# Editing a nanobody against a gliding motility protein

The target was a gliding motility protein, or possibly one domain of it, from a Flavobacteriales bacterium. The site lay mostly on beta strands and adjoining loops, where hydrophobic and charged side chains mingle. All structures and outcomes here are model predictions, not experimental findings.

Target sequence: MKLFFCFLFLISSILSFSNEKINEEIIDDIVTKISGYKNISIDFDLLYENISLDIKTNKKGKLILENDKFSIDLDEQIIINNGDIQWTYLKDINEVQISNNELTVGVSNLSDLFKISKNDYKILFLKDEVNFYLIELIPKTIKSFIKIQIKFQKQNKEISEIKVFDKEGGKFIYSINKLKYDLEINSFYFDTSKFPGIEIIDLR

Starting nanobody: QVQLQESGGGLVQAGGSLRLSCAASGSGKHYDRDGWYRQAPGKQREFVAISRNESIKAAGSVKGRFTISRDNAKNTVYLQMNSLEPEDTAVYYCNVIKPIRAYWGQGTQVTVSA

Predicted starting complex, target first:
Amino acid sequence: MKLFFCFLFLISSILSFSNEKINEEIIDDIVTKISGYKNISIDFDLLYENISLDIKTNKKGKLILENDKFSIDLDEQIIINNGDIQWTYLKDINEVQISNNELTVGVSNLSDLFKISKNDYKILFLKDEVNFYLIELIPKTIKSFIKIQIKFQKQNKEISEIKVFDKEGGKFIYSINKLKYDLEINSFYFDTSKFPGIEIIDLR
Amino acid sequence: QVQLQESGGGLVQAGGSLRLSCAASGSGKHYDRDGWYRQAPGKQREFVAISRNESIKAAGSVKGRFTISRDNAKNTVYLQMNSLEPEDTAVYYCNVIKPIRAYWGQGTQVTVSA
Repeated sequence: MKLFFCFLFLISSILSFSNEKINEEIIDDIVTKISGYKNISIDFDLLYENISLDIKTNKKGKLILENDKFSIDLDEQIIINNGDIQWTYLKDINEVQISNNELTVGVSNLSDLFKISKNDYKILFLKDEVNFYLIELIPKTIKSFIKIQIKFQKQNKEISEIKVFDKEGGKFIYSINKLKYDLEINSFYFDTSKFPGIEIIDLR
Repeated sequence: QVQLQESGGGLVQAGGSLRLSCAASGSGKHYDRDGWYRQAPGKQREFVAISRNESIKAAGSVKGRFTISRDNAKNTVYLQMNSLEPEDTAVYYCNVIKPIRAYWGQGTQVTVSA
């Protein structure tokens, strides 16, 4: 009787350690894959949701990311950031605003996914579902967001969803329709010469 | 859902002043960029004044006469319009941007009589 209970306790402890080791290996594989890309291009549906403020906003678009540079093309605007300058183009009124580089909450935060370091993030394995893993990234330093969650599909080993939790109780939910990586990208700038009659507003 | 409500429009004589207000509902207190635009009959909507991070730009036609400001406590954007001219007659729209989310008001009519 005592020997049988000791054996069951040892088996339970071994299984617990095995599960933790497997989870760490899965996290390491995901992090290595994601952080190994030079750049990404995402075609997405975006939901911004803040339930407490009764805000729900749907967008469609394309995001191109390389390091801290990005280009996001949305229904009504284009935002380009080259790490120094940001262009915000309003399509309906043919106007571009030029500003100093700033973090664009919900967009700039995605660059952190592709430069993940365990030194900078607490990485949690939240769920192992039939079709996907759910991973959570919590920054160890103060940032413009609280945390990021990633759905990683088991079948094709690709990210299918990214959630960015903002500091106002809202979240940006990117549902990824198409992901490409390691692209040939010429530059991150807004070429005003391609937009006849454009209004240029320099806010630097 | 964020909604913008403009107020303060109306009929005013040339040389007069108006103050437009744009109150935001259902959102946080801070926006990255505030803007006022106007559209006269038969014309395209045009830039009037915008501000971001204390940087302010006004259209040349209203520079020195119109001033944009914000009261964060009231979550309200203002346009102070002085020395009004008949050419300032238009529907005035407020616009605010909170990263990747842009919001427009429905507009308020300003009519400046000679």

Numbering is sequential along each chain, not by an antibody scheme. Edits are always in the binder, and the current lead, meaning the best design so far, began as this nanobody.

## Leucine in place of Ser27

Leucine in place of Ser27 was predicted to be affinity-neutral and was not kept. The CDR1 serine had grazed target Leu53, and leucine only brushed that residue and Glu168, apparently burying little of its greasy surface.

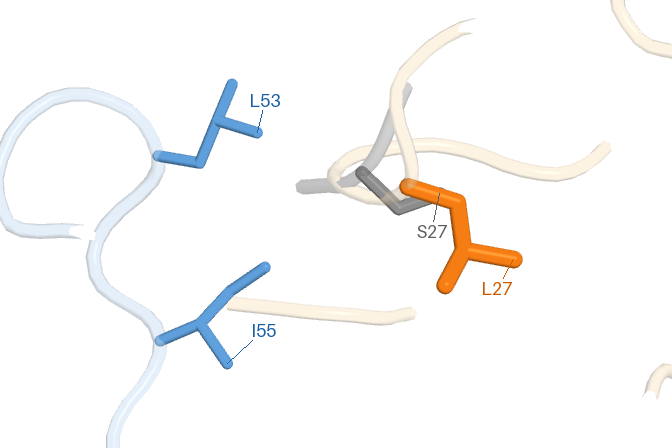
Leucine in place of Ser27 near target Leu53 and Ile55, with the old side chain gray, the new one orange and target residues blue. Each close-up shows one of several predicted models, with close polar atoms joined by dashes; the description keeps to bonds found in a majority of the models.

## Tyrosine in place of Lys57

Modelling placed the mutant with tyrosine in place of Lys57 far below the current lead. The CDR2 lysine had rested against target Ile201 and Leu203. A rigid ring may fit there less easily than a flexible chain, but the mutant's pose was too uncertain to tell.

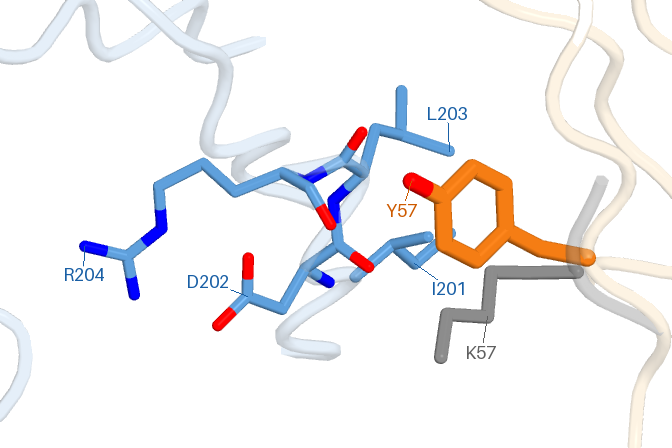
Tyrosine in place of Lys57, laid onto the earlier pose, near target Ile201, Leu203 and Arg204.

## Arginine in place of Ser55, tyrosine in place of Pro99

Arginine in place of Ser55 with tyrosine in place of Pro99 was computed to be positive for binding, and this mutant became the current lead. In CDR2, serine had touched target Leu203 and hydrogen-bonded to its backbone; the longer arginine extended both interactions to Arg204. In CDR3, tyrosine added target Val105 to proline's contact with Thr104. Either edit could have supplied the gain.

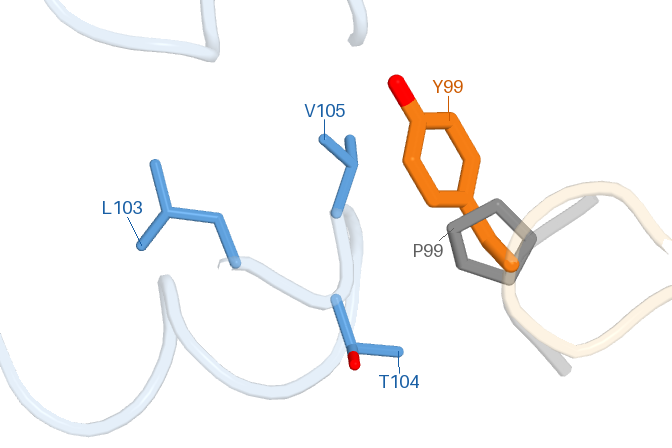
Tyrosine in place of Pro99 beside target Leu103, Thr104 and Val105.

## Tryptophan in place of Arg55, isoleucine in place of Tyr103

Tryptophan in place of Arg55 with isoleucine in place of Tyr103 reduced predicted affinity. Tryptophan lost the backbone hydrogen bonds to target Leu203 and Arg204 and merely skimmed Leu203. In CDR3, isoleucine gave up tyrosine's faint contact with target Ile55 and Thr57. The lost bonds were a plausible cause, though not an isolated one.

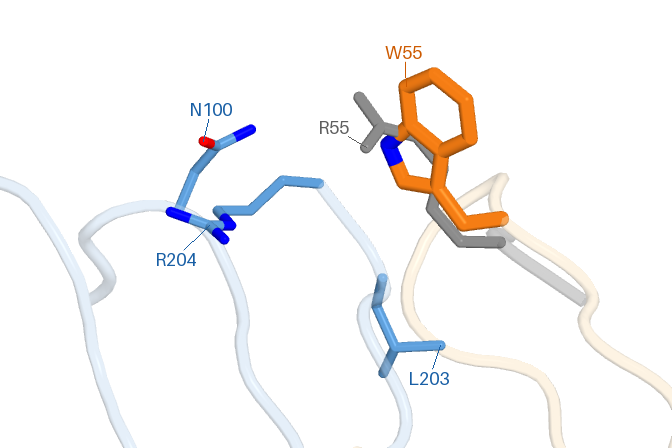
Tryptophan in place of Arg55 near target Asn100, Leu203 and Arg204.

## Leucine in place of Ala102

Leucine in place of Ala102 ranked above the current lead in the predictions and was carried forward. The CDR3 alanine had made no lasting contact, whereas leucine reached target Leu90, from which binder Ile97 withdrew. A longer hydrophobic side chain probably covered this exposed leucine better.

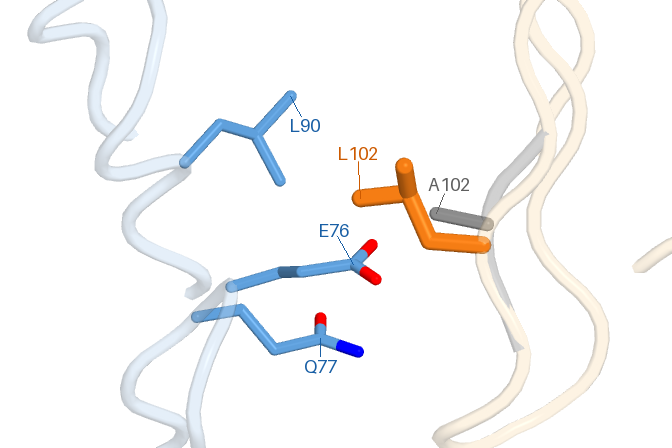
Leucine in place of Ala102 with target Glu76, Gln77 and Leu90.

## Phenylalanine in place of Lys29

With phenylalanine in place of Lys29, computed binding was flat, and the lead stood. The CDR1 lysine had lacked a stable partner, and the ring settled against target Ile55. A new contact did not guarantee a gain.

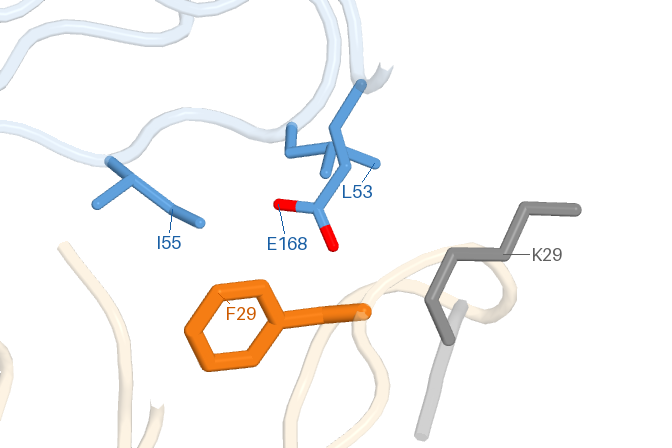
Phenylalanine in place of Lys29 near target Leu53, Ile55 and Glu168.

## Leucine in place of Lys29

Leucine in place of Lys29 was also predicted to be neutral. Unlike lysine, it lay against both target Leu53 and Ile55. With neither an aromatic nor an aliphatic residue helping, extra packing from this position seemed worth little.

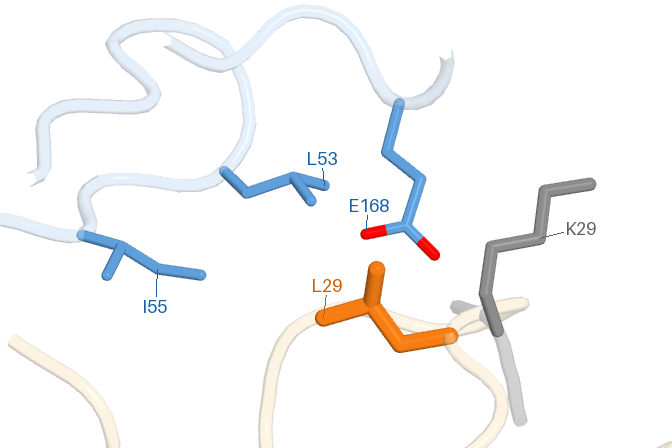
Leucine in place of Lys29 near target Leu53, Ile55 and Glu168.

## Glycine in place of Tyr99, glutamine in place of Ile100

Glycine in place of Tyr99 with glutamine in place of Ile100 fell far below the current lead in the modelling. Glycine abandoned target Thr104 and Val105. Glutamine kept the backbone hydrogen bond to target Gln77 and added one to Lys59, but lost isoleucine's packing against Leu74 and Phe172. Stripping hydrophobic bulk from CDR3, and perhaps loosening the loop, likely outweighed the new bond.

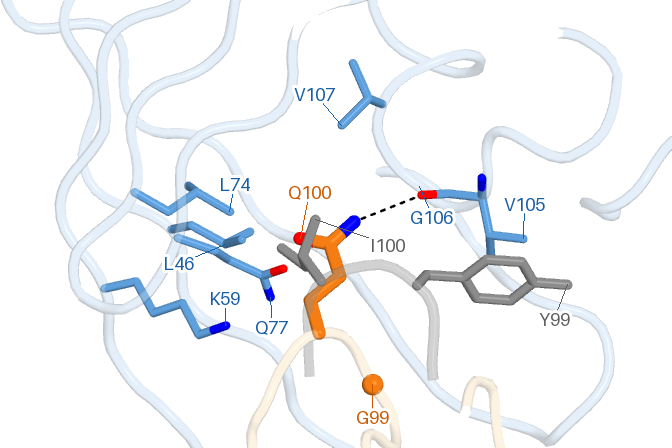
Glycine in place of Tyr99 and glutamine in place of Ile100, with target Lys59, Leu74, Gln77 and Val105.

## Serine in place of Arg52

Serine in place of Arg52 left computed binding about the same and was not adopted. The CDR2 arginine had hydrogen-bonded to target Gln97, formed a salt bridge with Glu102 and leaned on Leu203; serine only grazed Leu203. Binder Arg33 took over the salt bridge, which may have offset the loss.

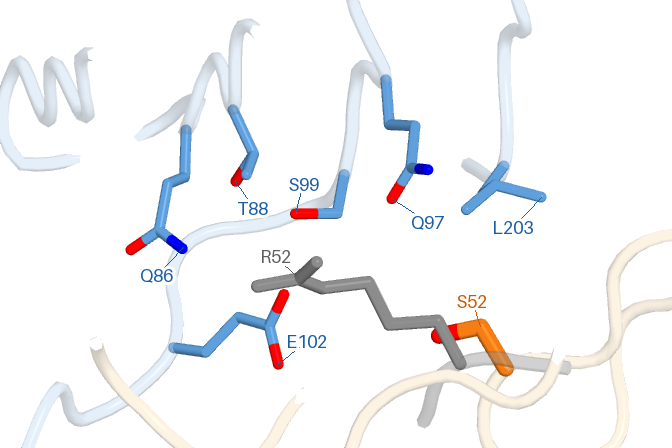
Serine in place of Arg52 near target Gln97, Glu102 and Leu203.

## Lysine in place of Asn53

Lysine in place of Asn53, in CDR2, made no clear difference to predicted affinity. A hydrogen bond to target Glu102 became a salt bridge. Surface charge pairs often repay little more than the cost of displacing water, and binder Arg52 already paired with this glutamate.

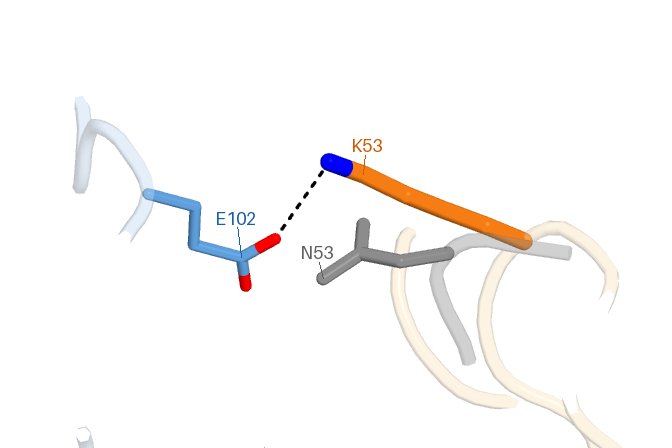
Lysine in place of Asn53 beside target Glu102.

## Tryptophan in place of Arg55, histidine in place of Leu102

The model put tryptophan in place of Arg55 with histidine in place of Leu102 far below the current lead. Tryptophan again hardly reached target Leu203 and lost the bond to the Arg204 backbone. Histidine still met target Leu90, but was a more polar partner than leucine. Both edits may have contributed.

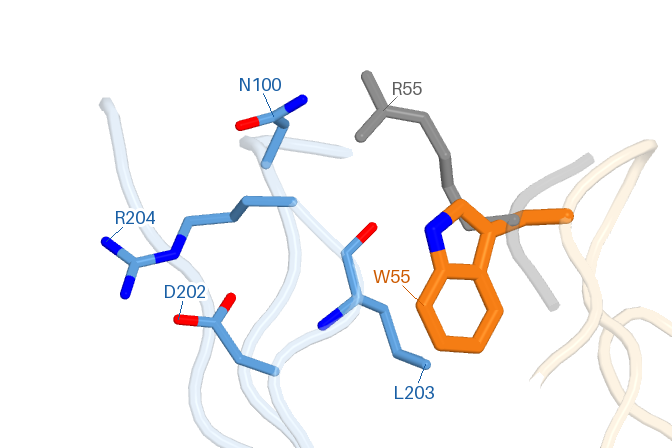
Tryptophan in place of Arg55 near target Asp202, Leu203 and Arg204.

## Glycine in place of Arg101

Computed binding was flat for glycine in place of Arg101, so the lead was unchanged. Arginine's packing on target Tyr48 and salt bridge to Glu168 gave way to a glancing contact with Lys59. Binder Tyr99 shifted to engage Tyr48, Glu168 and Phe172, suggesting that CDR3 could compensate by rearranging.

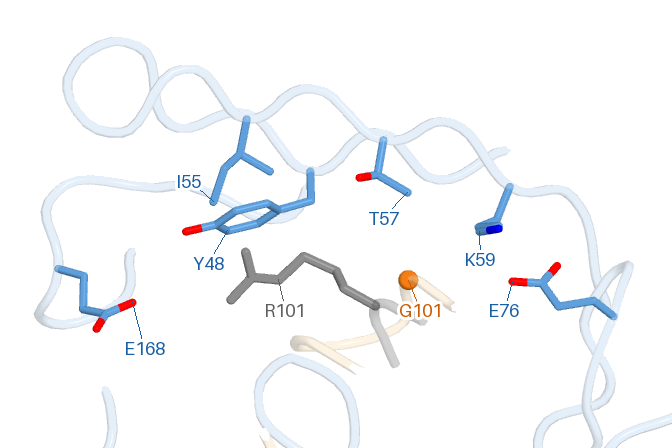
Glycine in place of Arg101 near target Tyr48, Lys59 and Glu168.

## Leucine in place of Ile100, aspartate in place of Arg101

Leucine in place of Ile100 with aspartate in place of Arg101 enhanced predicted affinity, giving a new current lead. Leucine kept target Phe172 and the backbone bond to Gln77, trading Leu74 for Val107. Aspartate left target Tyr48 and Glu168 for a hydrogen bond to Thr57 and a salt bridge to Lys59, despite the like charge of nearby Glu76. Binder Tyr99 moved onto target Tyr48 and Ile55.

Simply removing arginine had been neutral, so the gain probably came from aspartate's new partners, leucine's fit, or both.

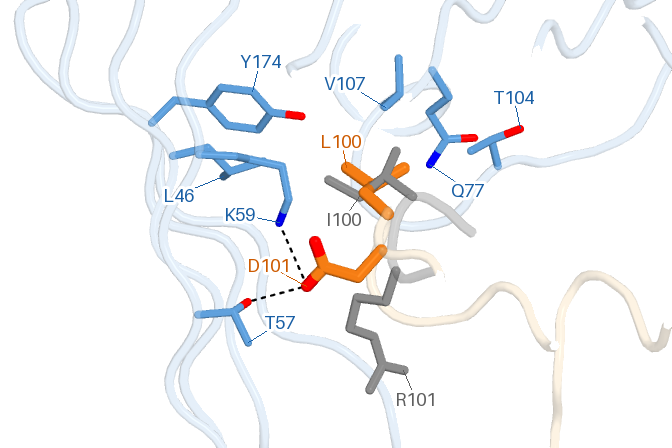
Leucine in place of Ile100 and aspartate in place of Arg101, with target Thr57, Lys59, Gln77 and Val107.

## Serine in place of Arg55, phenylalanine in place of Tyr99

Serine in place of Arg55 with phenylalanine in place of Tyr99 was predicted to bind far worse than the current lead. Serine touched target Leu203 without arginine's backbone bonds. Phenylalanine kept target Tyr48 and Ile55 and added Val105, but had no hydroxyl to bond with Glu168. The binder's N-terminus also let go of target Asp54 and Ile55. Retained packing seemingly could not cover these losses.

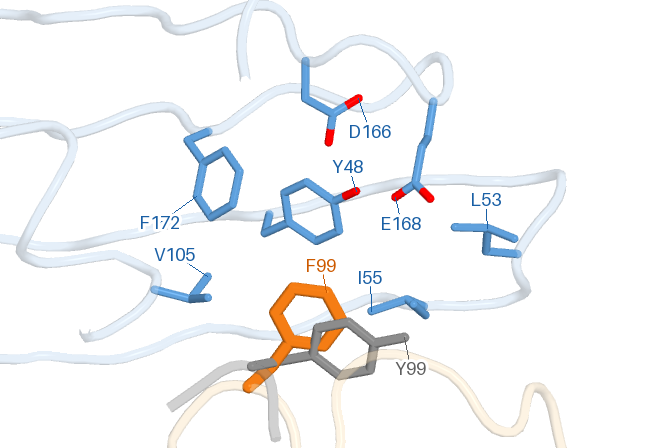
Phenylalanine in place of Tyr99 with target Tyr48, Ile55, Val105 and Glu168.

## Leucine in place of Tyr99, isoleucine in place of Tyr103

Leucine in place of Tyr99 with isoleucine in place of Tyr103 was negative for computed binding. Leucine held target Tyr48 and gained Phe172, but lost Ile55 and the Glu168 hydrogen bond. Isoleucine dropped a slight touch on target Thr57. The N-terminal contacts vanished again, as did binder Lys98's salt bridge to target Glu168, so the cost may have spread beyond the edited positions.

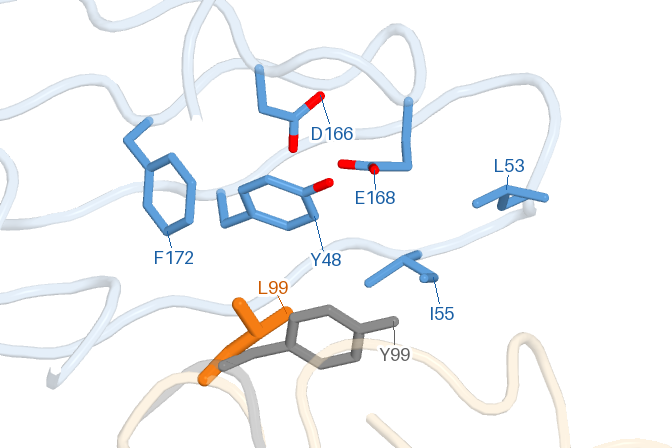
Leucine in place of Tyr99 near target Tyr48, Ile55, Glu168 and Phe172.

## Leucine in place of Ile97, arginine in place of Tyr99

Leucine in place of Ile97 with arginine in place of Tyr99 lowered predicted affinity. Isoleucine had been back against target Leu90, but leucine only brushed Gln77. Arginine lay on target Tyr48 and Phe172 and formed a salt bridge with Glu168, yet left Ile55. The charge pair apparently did not make up for the lost packing.

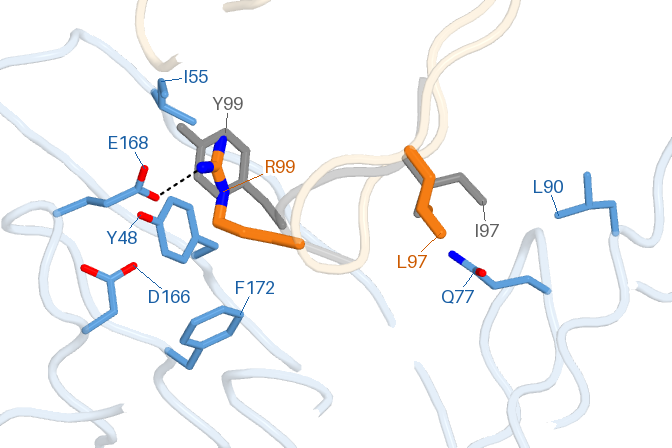
Leucine in place of Ile97 and arginine in place of Tyr99, with target Tyr48, Gln77, Leu90 and Glu168.

## Asparagine in place of Lys98, serine in place of Tyr99

Asparagine in place of Lys98 with serine in place of Tyr99 was modelled below the current lead. Asparagine lost lysine's salt bridge to target Glu168 and found no replacement. Serine exchanged tyrosine's contacts with target Tyr48, Ile55 and Glu168 for a hydrogen bond to the Val105 backbone. Both side chains were probably too short to reach the old partners.

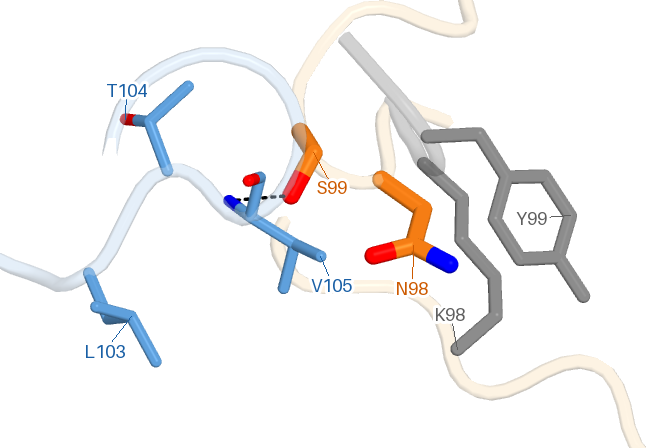
Asparagine in place of Lys98 and serine in place of Tyr99, with the old binder laid onto the new pose, near target Leu103, Thr104 and Val105.

## Threonine in place of Lys29, tryptophan in place of Arg33

Threonine in place of Lys29 with tryptophan in place of Arg33, both in CDR1, was computed to weaken binding. Threonine, like lysine, only skimmed target Glu168. Tryptophan added target Leu90 to arginine's contact with Gln97, while binder Ile50 and Arg55 lost their packing on target Leu203. The bulky ring may have displaced CDR2, though it was not tested alone.

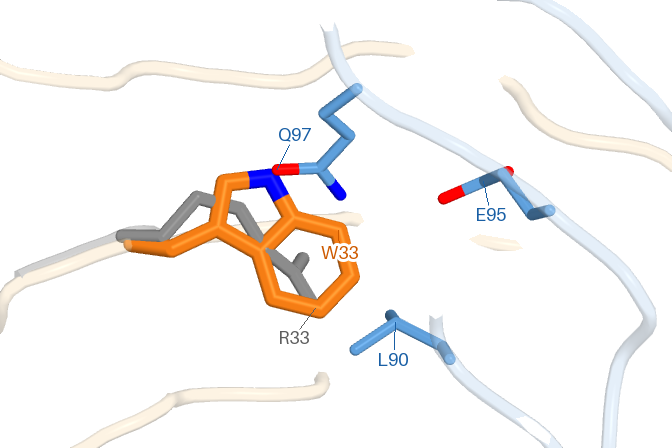
Tryptophan in place of Arg33 with target Leu90, Glu95 and Gln97.

## What this target wants from a binder

The best design carried Arg55, Tyr99, Leu100, Asp101 and Leu102. It had a confidently modelled interface and was predicted to bind far better than the start.

Final nanobody: QVQLQESGGGLVQAGGSLRLSCAASGSGKHYDRDGWYRQAPGKQREFVAISRNERIKAAGSVKGRFTISRDNAKNTVYLQMNSLEPEDTAVYYCNVIKYLDLYWGQGTQVTVSA

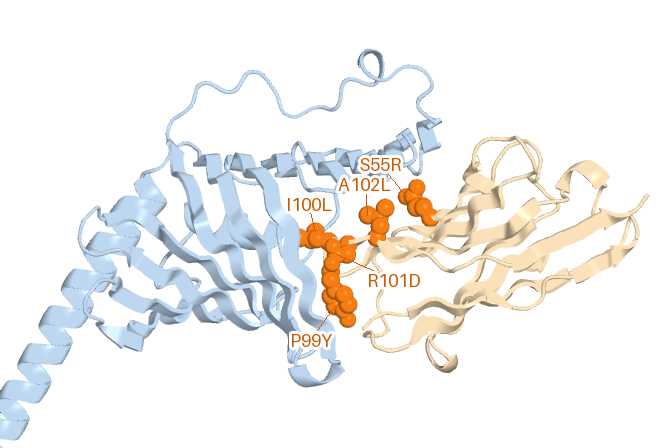
The final complex, with the target pale blue, the binder pale orange and side chains that differ from the start as orange spheres.

In CDR3, the predictions favored tyrosine at 99, combining a ring for target Tyr48 and Ile55 with a hydroxyl for Glu168. They also favored an aliphatic residue at 100 against target Phe172, aspartate at 101 facing Thr57 and Lys59, and leucine at 102 over Leu90. Binder Ile97 and Lys98 supported these by meeting target Leu90 and Glu168.

In CDR2, the predictions favored a long hydrogen-bond donor at 55, reaching the backbone of target Leu203 and Arg204, and lysine at 57 against Ile201. Only positions 57 and 102 showed clear effects from single edits; the other preferences rest on pairs.

Extra hydrophobic bulk at binder positions 27 and 29 and a positive charge at 53 brought no predicted gain. The models argued against tyrosine at 57 and, less directly, against tryptophan at 33 or 55, replacing Tyr99, or putting polar residues at 100 and 102.